A protein surface that mixes charged side chains with patches of exposed hydrocarbon poses a double problem: a binder must cover the nonpolar parts while supplying a partner for each polar group it takes away from water. Here that surface belongs to a winged helix-turn-helix DNA-binding domain, and the binder is a nanobody. Every structure and outcome below comes from computation, and no affinity has been measured.

The target sequence is MSTSTAEVTQEDRLSQSEYRERLRELPPSAKLVAKVLESDAPLSQGQLADESLLPDRTVRYALNRLEDAGLVGSRYSFKDARKQVYYLNRNA

The starting nanobody is QVQLQESGGGLVQAGGSLRLSCAASGSSISDMQVDWDRQAPGKQRELVATISISGRAKYADSVKGRFTISRDNAKNTVYLQMNSLKPEDTAVYYCNAITGDWGSWVPEYWGQGTQVTVSS

The two are predicted to dock like this:
Amino acid sequence: MSTSTAEVTQEDRLSQSEYRERLRELPPSAKLVAKVLESDAPLSQGQLADESLLPDRTVRYALNRLEDAGLVGSRYSFKDARKQVYYLNRNA
Amino acid sequence: QVQLQESGGGLVQAGGSLRLSCAASGSSISDMQVDWDRQAPGKQRELVATISISGRAKYADSVKGRFTISRDNAKNTVYLQMNSLKPEDTAVYYCNAITGDWGSWVPEYWGQGTQVTVSS
């Protein structure tokens, strides 16, 4: 792939169509976690478990799959700098 | 389907190092997430490190900068390099491989554990 692919890296924000295309390929738990983030991001892993009704380990697995696909990022919380919160890597 | 065997534990003095191995058989771990957990006597099992399918690593705050998780898919093995060990790292260490997803159920496989004892 040439220069045009280099302009769209996996860390760039995704268009709605790219986001949906990548999410389509992921397991159901990842889809559920993504849908919760669409409604209520940013959220911690614990908040995601509470809102998705998934076990904590399942949420961790889902987040890892979403991060590997470039769909989710994380940052430290403004309210508690030792706590990570997750957000979608998409435009609007 | 996949079987996991931890090894590399033992007795070590504080400040020392150990390298744990999680060897898999039966199936390839190349499409699996692998976690290292630990459980000290009388305490709940806690996550130590996780490595994703693509090799992205995350660590518990208590071990950041001291422990490194890595994978070698050709050897079907995941490693935990533990440096600057402290007595509070004393625990049984378990590896856990996570594959597939069937709604809210996620198949996971556990090893039997390897004891790490850090003396002062």

Residues are numbered sequentially along each chain, without an antibody numbering scheme. The site comprises helical target residues, including R57, R60, Y61, N64, R65, E67 and D68, and the loop residues P27, L54 and P55. Each candidate carries substitutions in the nanobody and is compared with the baseline, the best design so far.

The first candidate combines Q33R, D35S and S104T. According to the structural model, these greatly decrease binding. In the baseline, CDR1 residue Q33 lies against the target's Y61 and hydrogen-bonds to N64, D35 forms salt bridges with the target's R57 and R60, and S104 has no stable contact. The variant cannot be placed reliably. Removing an acid and adding a base near target arginines is a plausible cause.

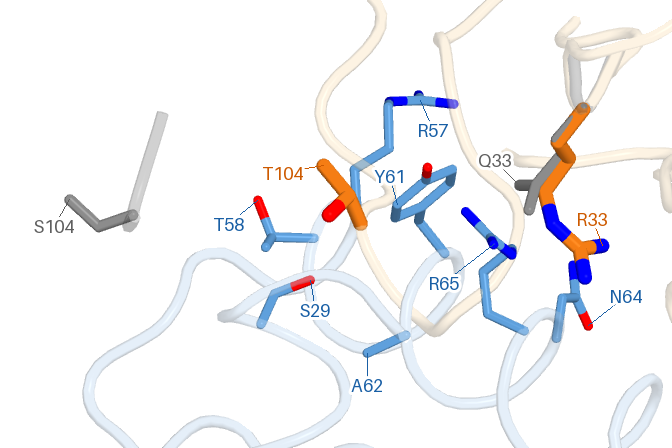
Q33R and S104T, overlaid on the baseline pose near target Y61 and N64, with old side chains gray, new ones orange and target residues blue. Throughout, dashed lines are the polar contacts of just the one model drawn; the description keeps to bonds found in a majority of the models.

Once S54G and I98L are introduced, the nanobody becomes a tighter binder in the prediction. In CDR2, G54 hydrogen-bonds through its backbone to the target's D68, which serine also bonded to. In CDR3, L98 rests against the target's R57 and Y61, as isoleucine did. The partners are unchanged, so a subtler improvement in fit may be responsible. Both substitutions enter the baseline.

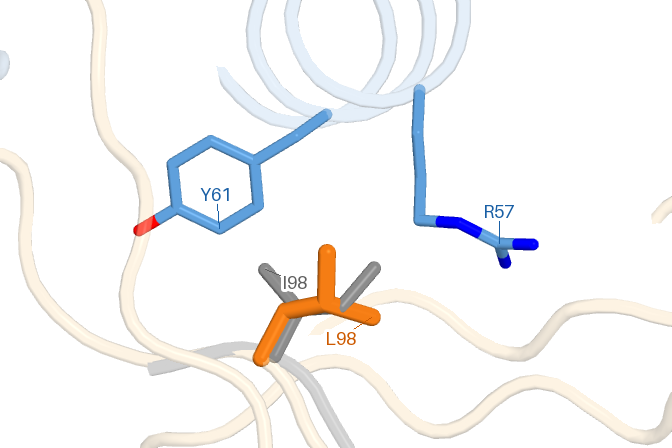
I98L beside target R57 and Y61.

Predicted binding under I53R is severely impaired. The CDR2 isoleucine packs against the target's R65, and the variant has no dependable pose. An arginine's hydrocarbon stem is a good surface for a nonpolar neighbor, whereas a second arginine probably brings repulsion.

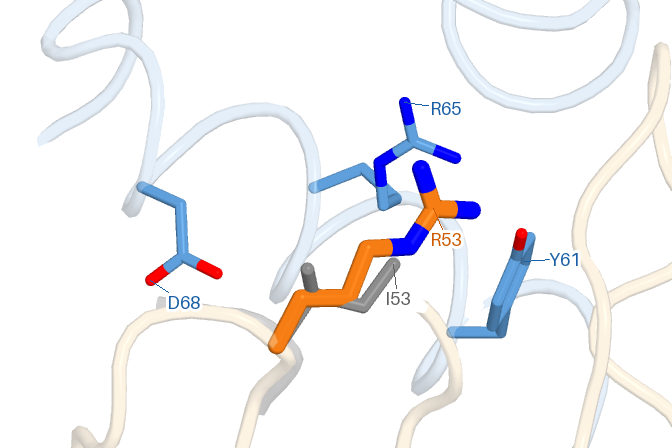
I53R, overlaid on the baseline pose near target Y61, R65 and D68.

The pair S52T and W102Y is computed to be favorable for binding. T52 in CDR2 keeps serine's packing on the target's N64 and its hydrogen bond to D68, while adding a methyl group. Neither aromatic residue at 102 holds a contact. Elsewhere, the nanobody's I53 gains packing on Y61 and E108 on R57, while Q33 loses it on N64 and R56 on E67. The interface seems to settle differently, and both substitutions are retained.

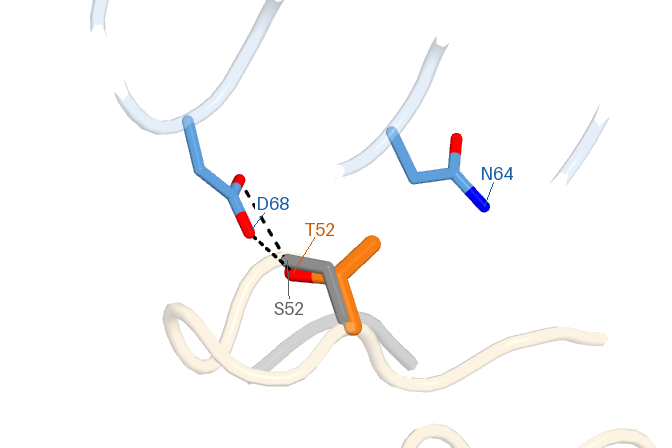
S52T beside target N64 and D68.

Given T99D, modelled binding rises. Neither residue at this CDR3 position touches the target consistently, so contacts offer no explanation. Extra negative charge might suit the arginine-rich site or influence the loop's shape. D99 joins the baseline.

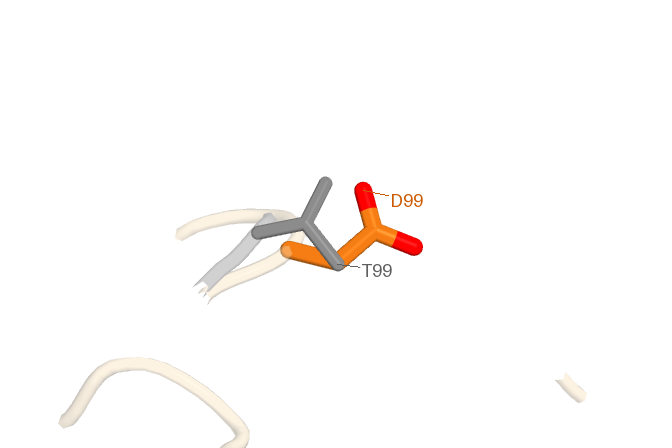
T99D, with no target residue close enough to be drawn.

The variant with G103D and W105L shows poorer predicted binding. In CDR3, G103 only grazes the target's P28, S29 and L54, and aspartate grazes just P28. Leucine loses tryptophan's light touch on the target's T58. Although the nanobody's R56 gains a hydrogen bond to the N64 backbone, D101 loses its packing on P27 and P28 and its bond to the S29 backbone, suggesting that the loop shifts.

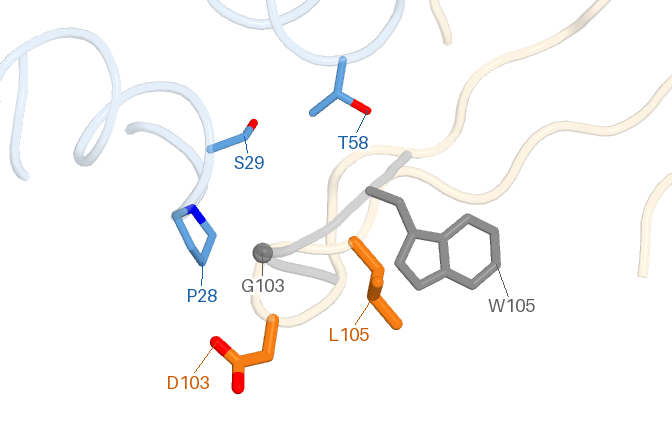
G103D and W105L near target P28, S29 and T58.

According to the model, D31L together with W105L decreases binding. Position 31 in CDR1 has no stable contact either way. L105 again loses touch with the target's T58, though its neighbor V106 now packs there. The substitution shared by this candidate and the previous one suggests that the tryptophan matters, but W105L is never tested alone.

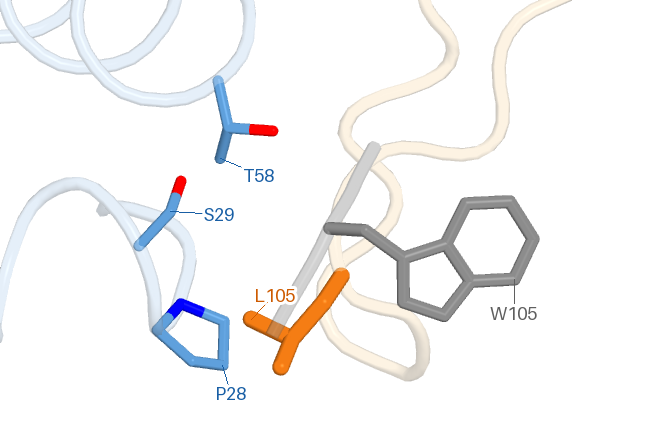
W105L near target P28, S29 and T58.

With D101E, S104L and P107E in CDR3, the nanobody is expected to bind more tightly. D101 lay against the target's P27, P28 and S29 and hydrogen-bonded to S29. The longer glutamate keeps P27 and reaches new partners, forming a hydrogen bond with Y61 and a salt bridge with R65. Leucine at 104 covers the target's nonpolar P28 and L54, where serine only brushed L54 and P55. E107, like the proline, has no lasting contact, while the nanobody's W105 now packs on P55 and V106 on T58. Charge pairing and nonpolar burial may both contribute, and all three substitutions are kept.

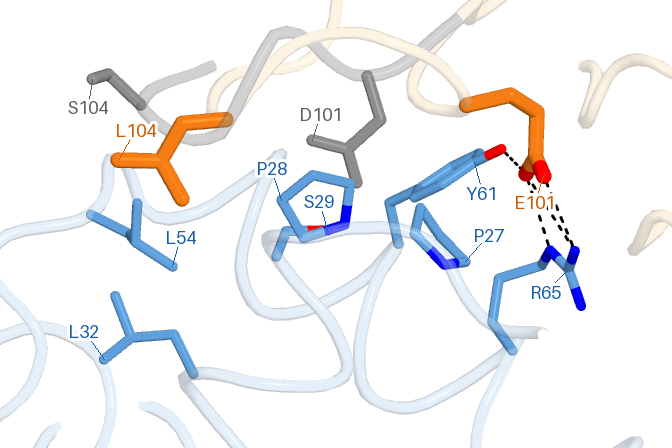
D101E and S104L near target P27, P28, L54, Y61 and R65.

Computed binding under D35H, R56D and G100S is greatly impaired, and no reliable pose emerges. In the baseline, D35 pairs with the target's R57, R56 in CDR2 pairs with its E67 and D68, and G100 in CDR3 skims its P27, S29 and Y61. Histidine removes one complementary charge and aspartate reverses another, either of which could be costly.

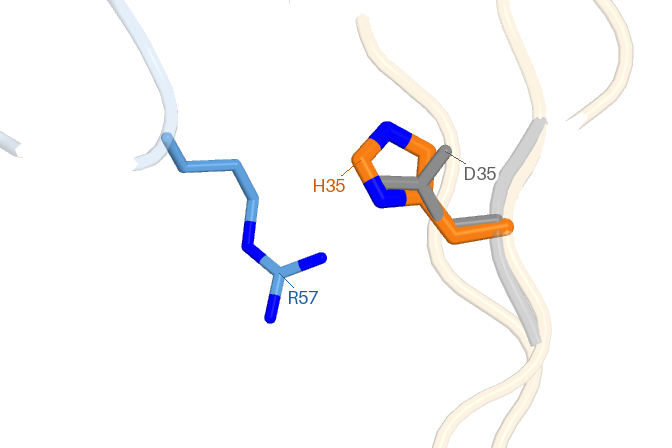
D35H, overlaid on the baseline pose beside target R57.

The combination of T52H, W105K and V106I is strongly unfavorable in the prediction. H52 packs against and hydrogen-bonds to the target's N64 and D68, and I106 adds R57 to valine's packing on T58 and Y61. However, the backbone bond from 106 to T58 disappears, and K105 abandons P55. The nanobody's I53 also loses Y61, and G54 its bond to D68. Larger side chains can apparently gain contacts while displacing their neighbors.

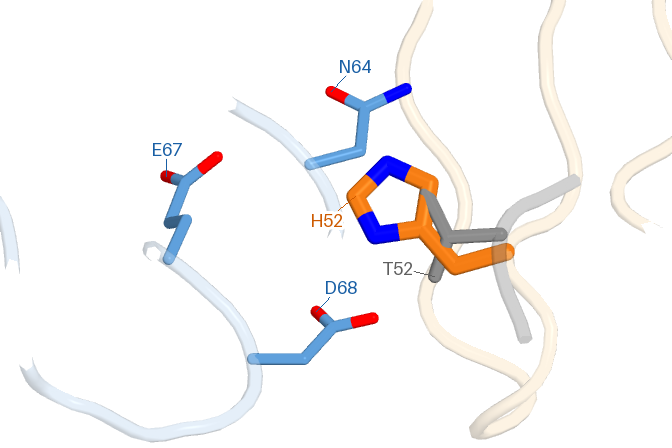
T52H beside target N64, E67 and D68.

Given G54A and L98W, predicted binding drops sharply. A54 keeps the backbone bond to the target's D68 and packs against it, and W98 has the same partners as leucine, R57 and Y61. The nanobody's D35 regains a salt bridge with R60, but V106 loses its backbone bond to T58. Crowding by the added bulk is one possible reading.

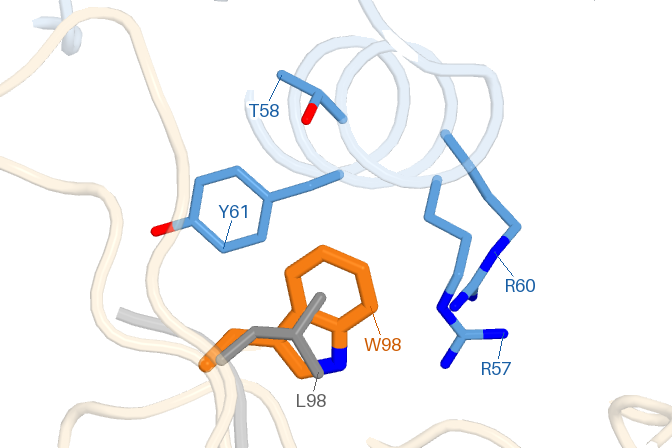
L98W among target R57, T58, R60 and Y61.

The variant carrying D35Y, G54V and G100N shows much poorer modelled binding. Y35 trades the salt bridge with the target's R57 for packing on R60 and a hydrogen bond to N64. V54 touches D68 without the backbone bond. N100 bonds to the target's S29 and packs on Y61, while the adjacent E101 loses P27 and Y61. The new contacts seem a poor exchange for the old.

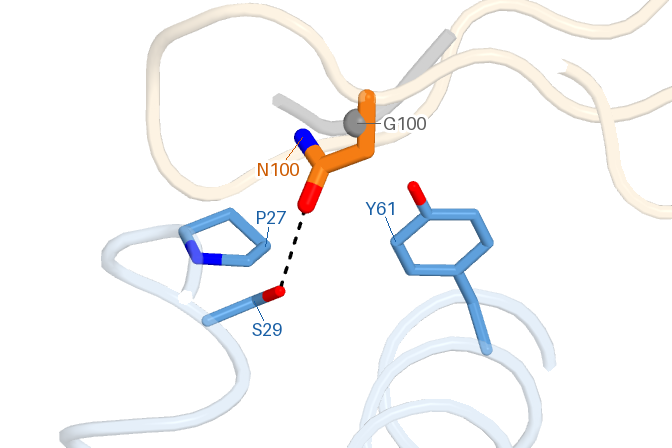
G100N near target P27, S29 and Y61.

According to the structural model, M32F with G103D leaves binding essentially unaffected. Position 32 in CDR1 has no stable contact before or after, and D103 gives up only a glancing touch on the target's P28. This tolerance adds to the suspicion that W105L caused the earlier loss, although the baseline has since changed. Neither substitution is adopted.

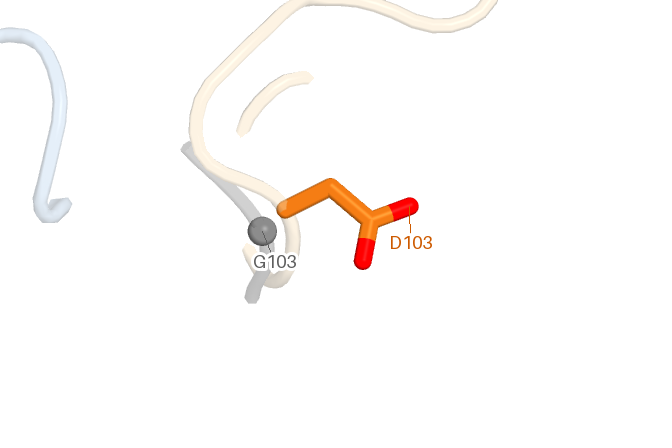
G103D, with no target residue close enough to be drawn.

Once D35N and G100F are introduced, the nanobody becomes a far weaker binder in the prediction, with no trustworthy pose. Asparagine resembles aspartate in size but cannot form its salt bridge with the target's R57. Phenylalanine puts a ring where glycine lay close to the target's P27, S29 and Y61. Lost charge, crowding or both could be responsible.

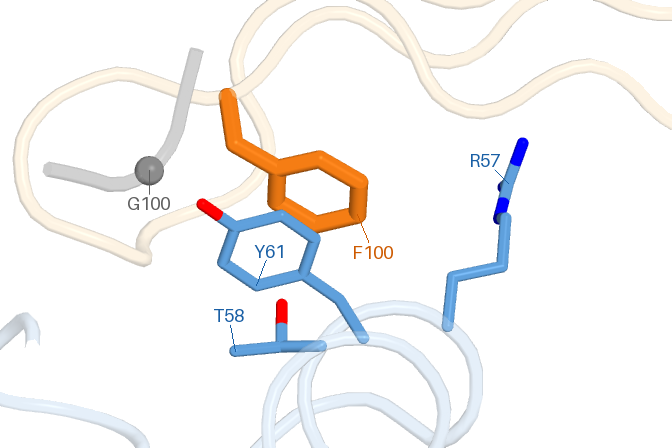
G100F, overlaid on the baseline pose near target R57, T58 and Y61.

Expected binding under D35E and G100L is heavily impaired. E35 keeps the charge but pairs with the target's R60 instead of R57. L100 packs on the target's P27 and Y61, while E101 loses both and its salt bridge with R65. As with asparagine, a side chain at 100 appears to take space that E101 needs.

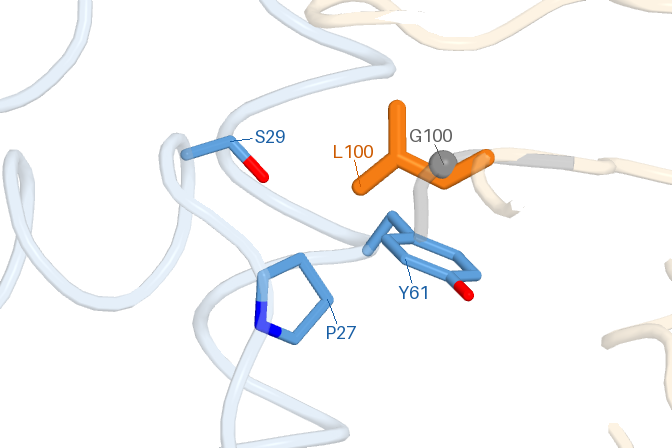
G100L near target P27, S29 and Y61.

The set T50I, G100S and V106W is computed to be highly unfavorable for binding. In the baseline, T50 in CDR2 lightly touches the target's N64, G100 sits near Y61, and V106 fits against T58 and Y61. Each replacement is larger and may obstruct this approach, but the variant has no reliable pose to examine.

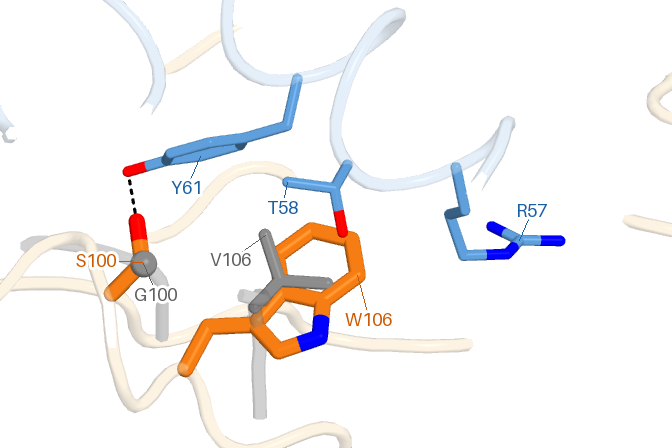
V106W and G100S, overlaid on the baseline pose near target R57, T58 and Y61.

Given M32F alone, predicted binding stays about level. Neither methionine nor phenylalanine engages the target, consistent with a position outside the interface, and the baseline stands.

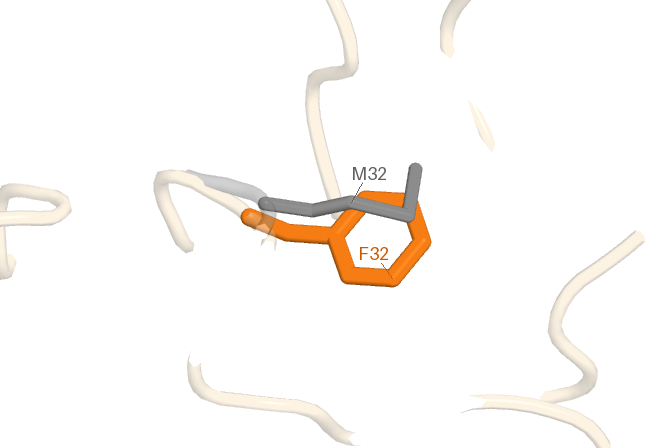
M32F, with no target residue close enough to be drawn.

The best design is therefore the eighth candidate, which carries S52T, S54G, I98L, T99D, D101E, W102Y, S104L and P107E. Its interface is modelled with confidence, and its predicted binding is far better than that of the starting nanobody.

Its sequence is QVQLQESGGGLVQAGGSLRLSCAASGSSISDMQVDWDRQAPGKQRELVATITIGGRAKYADSVKGRFTISRDNAKNTVYLQMNSLKPEDTAVYYCNALDGEYGLWVEEYWGQGTQVTVSS

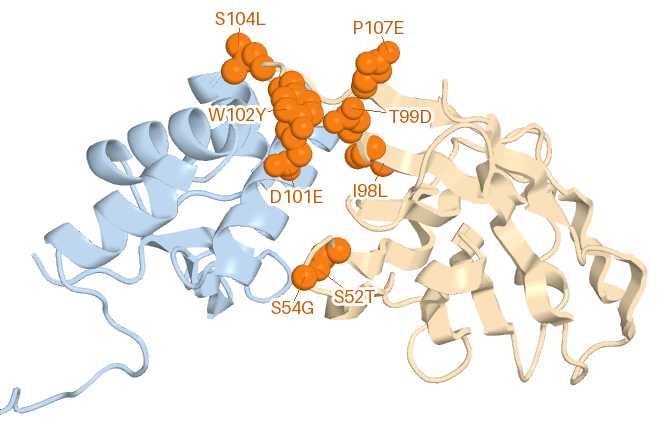
The final complex, with the target pale blue, the nanobody pale orange and side chains that differ from the start as orange spheres.

The predictions favor a binder that complements each part of this site. The nanobody's acids D35, D37 and E108 surround the target's R57, and E101 reaches R65. Its bases R56 and K58 meet the acidic patch of E67 and D68, while Q33, T52 and the G54 backbone supply hydrogen bonds to N64 and D68. Medium-sized nonpolar side chains at 53, 98 and 106 cover the target's Y61 and its neighbors, and L104 and W105 cover P28, L54 and P55.

The same predictions argue against a positive charge at 53, most clearly, and against replacing D35, G100 or W105, reversing the charge at 56, or adding bulk at 52, 54, 98 and 106. Apart from I53R, these cautions rest on combined substitutions, so individual blame remains uncertain. Overall, this target appears to want matched charges and close nonpolar packing, achieved without displacing neighboring hydrogen bonds and salt bridges.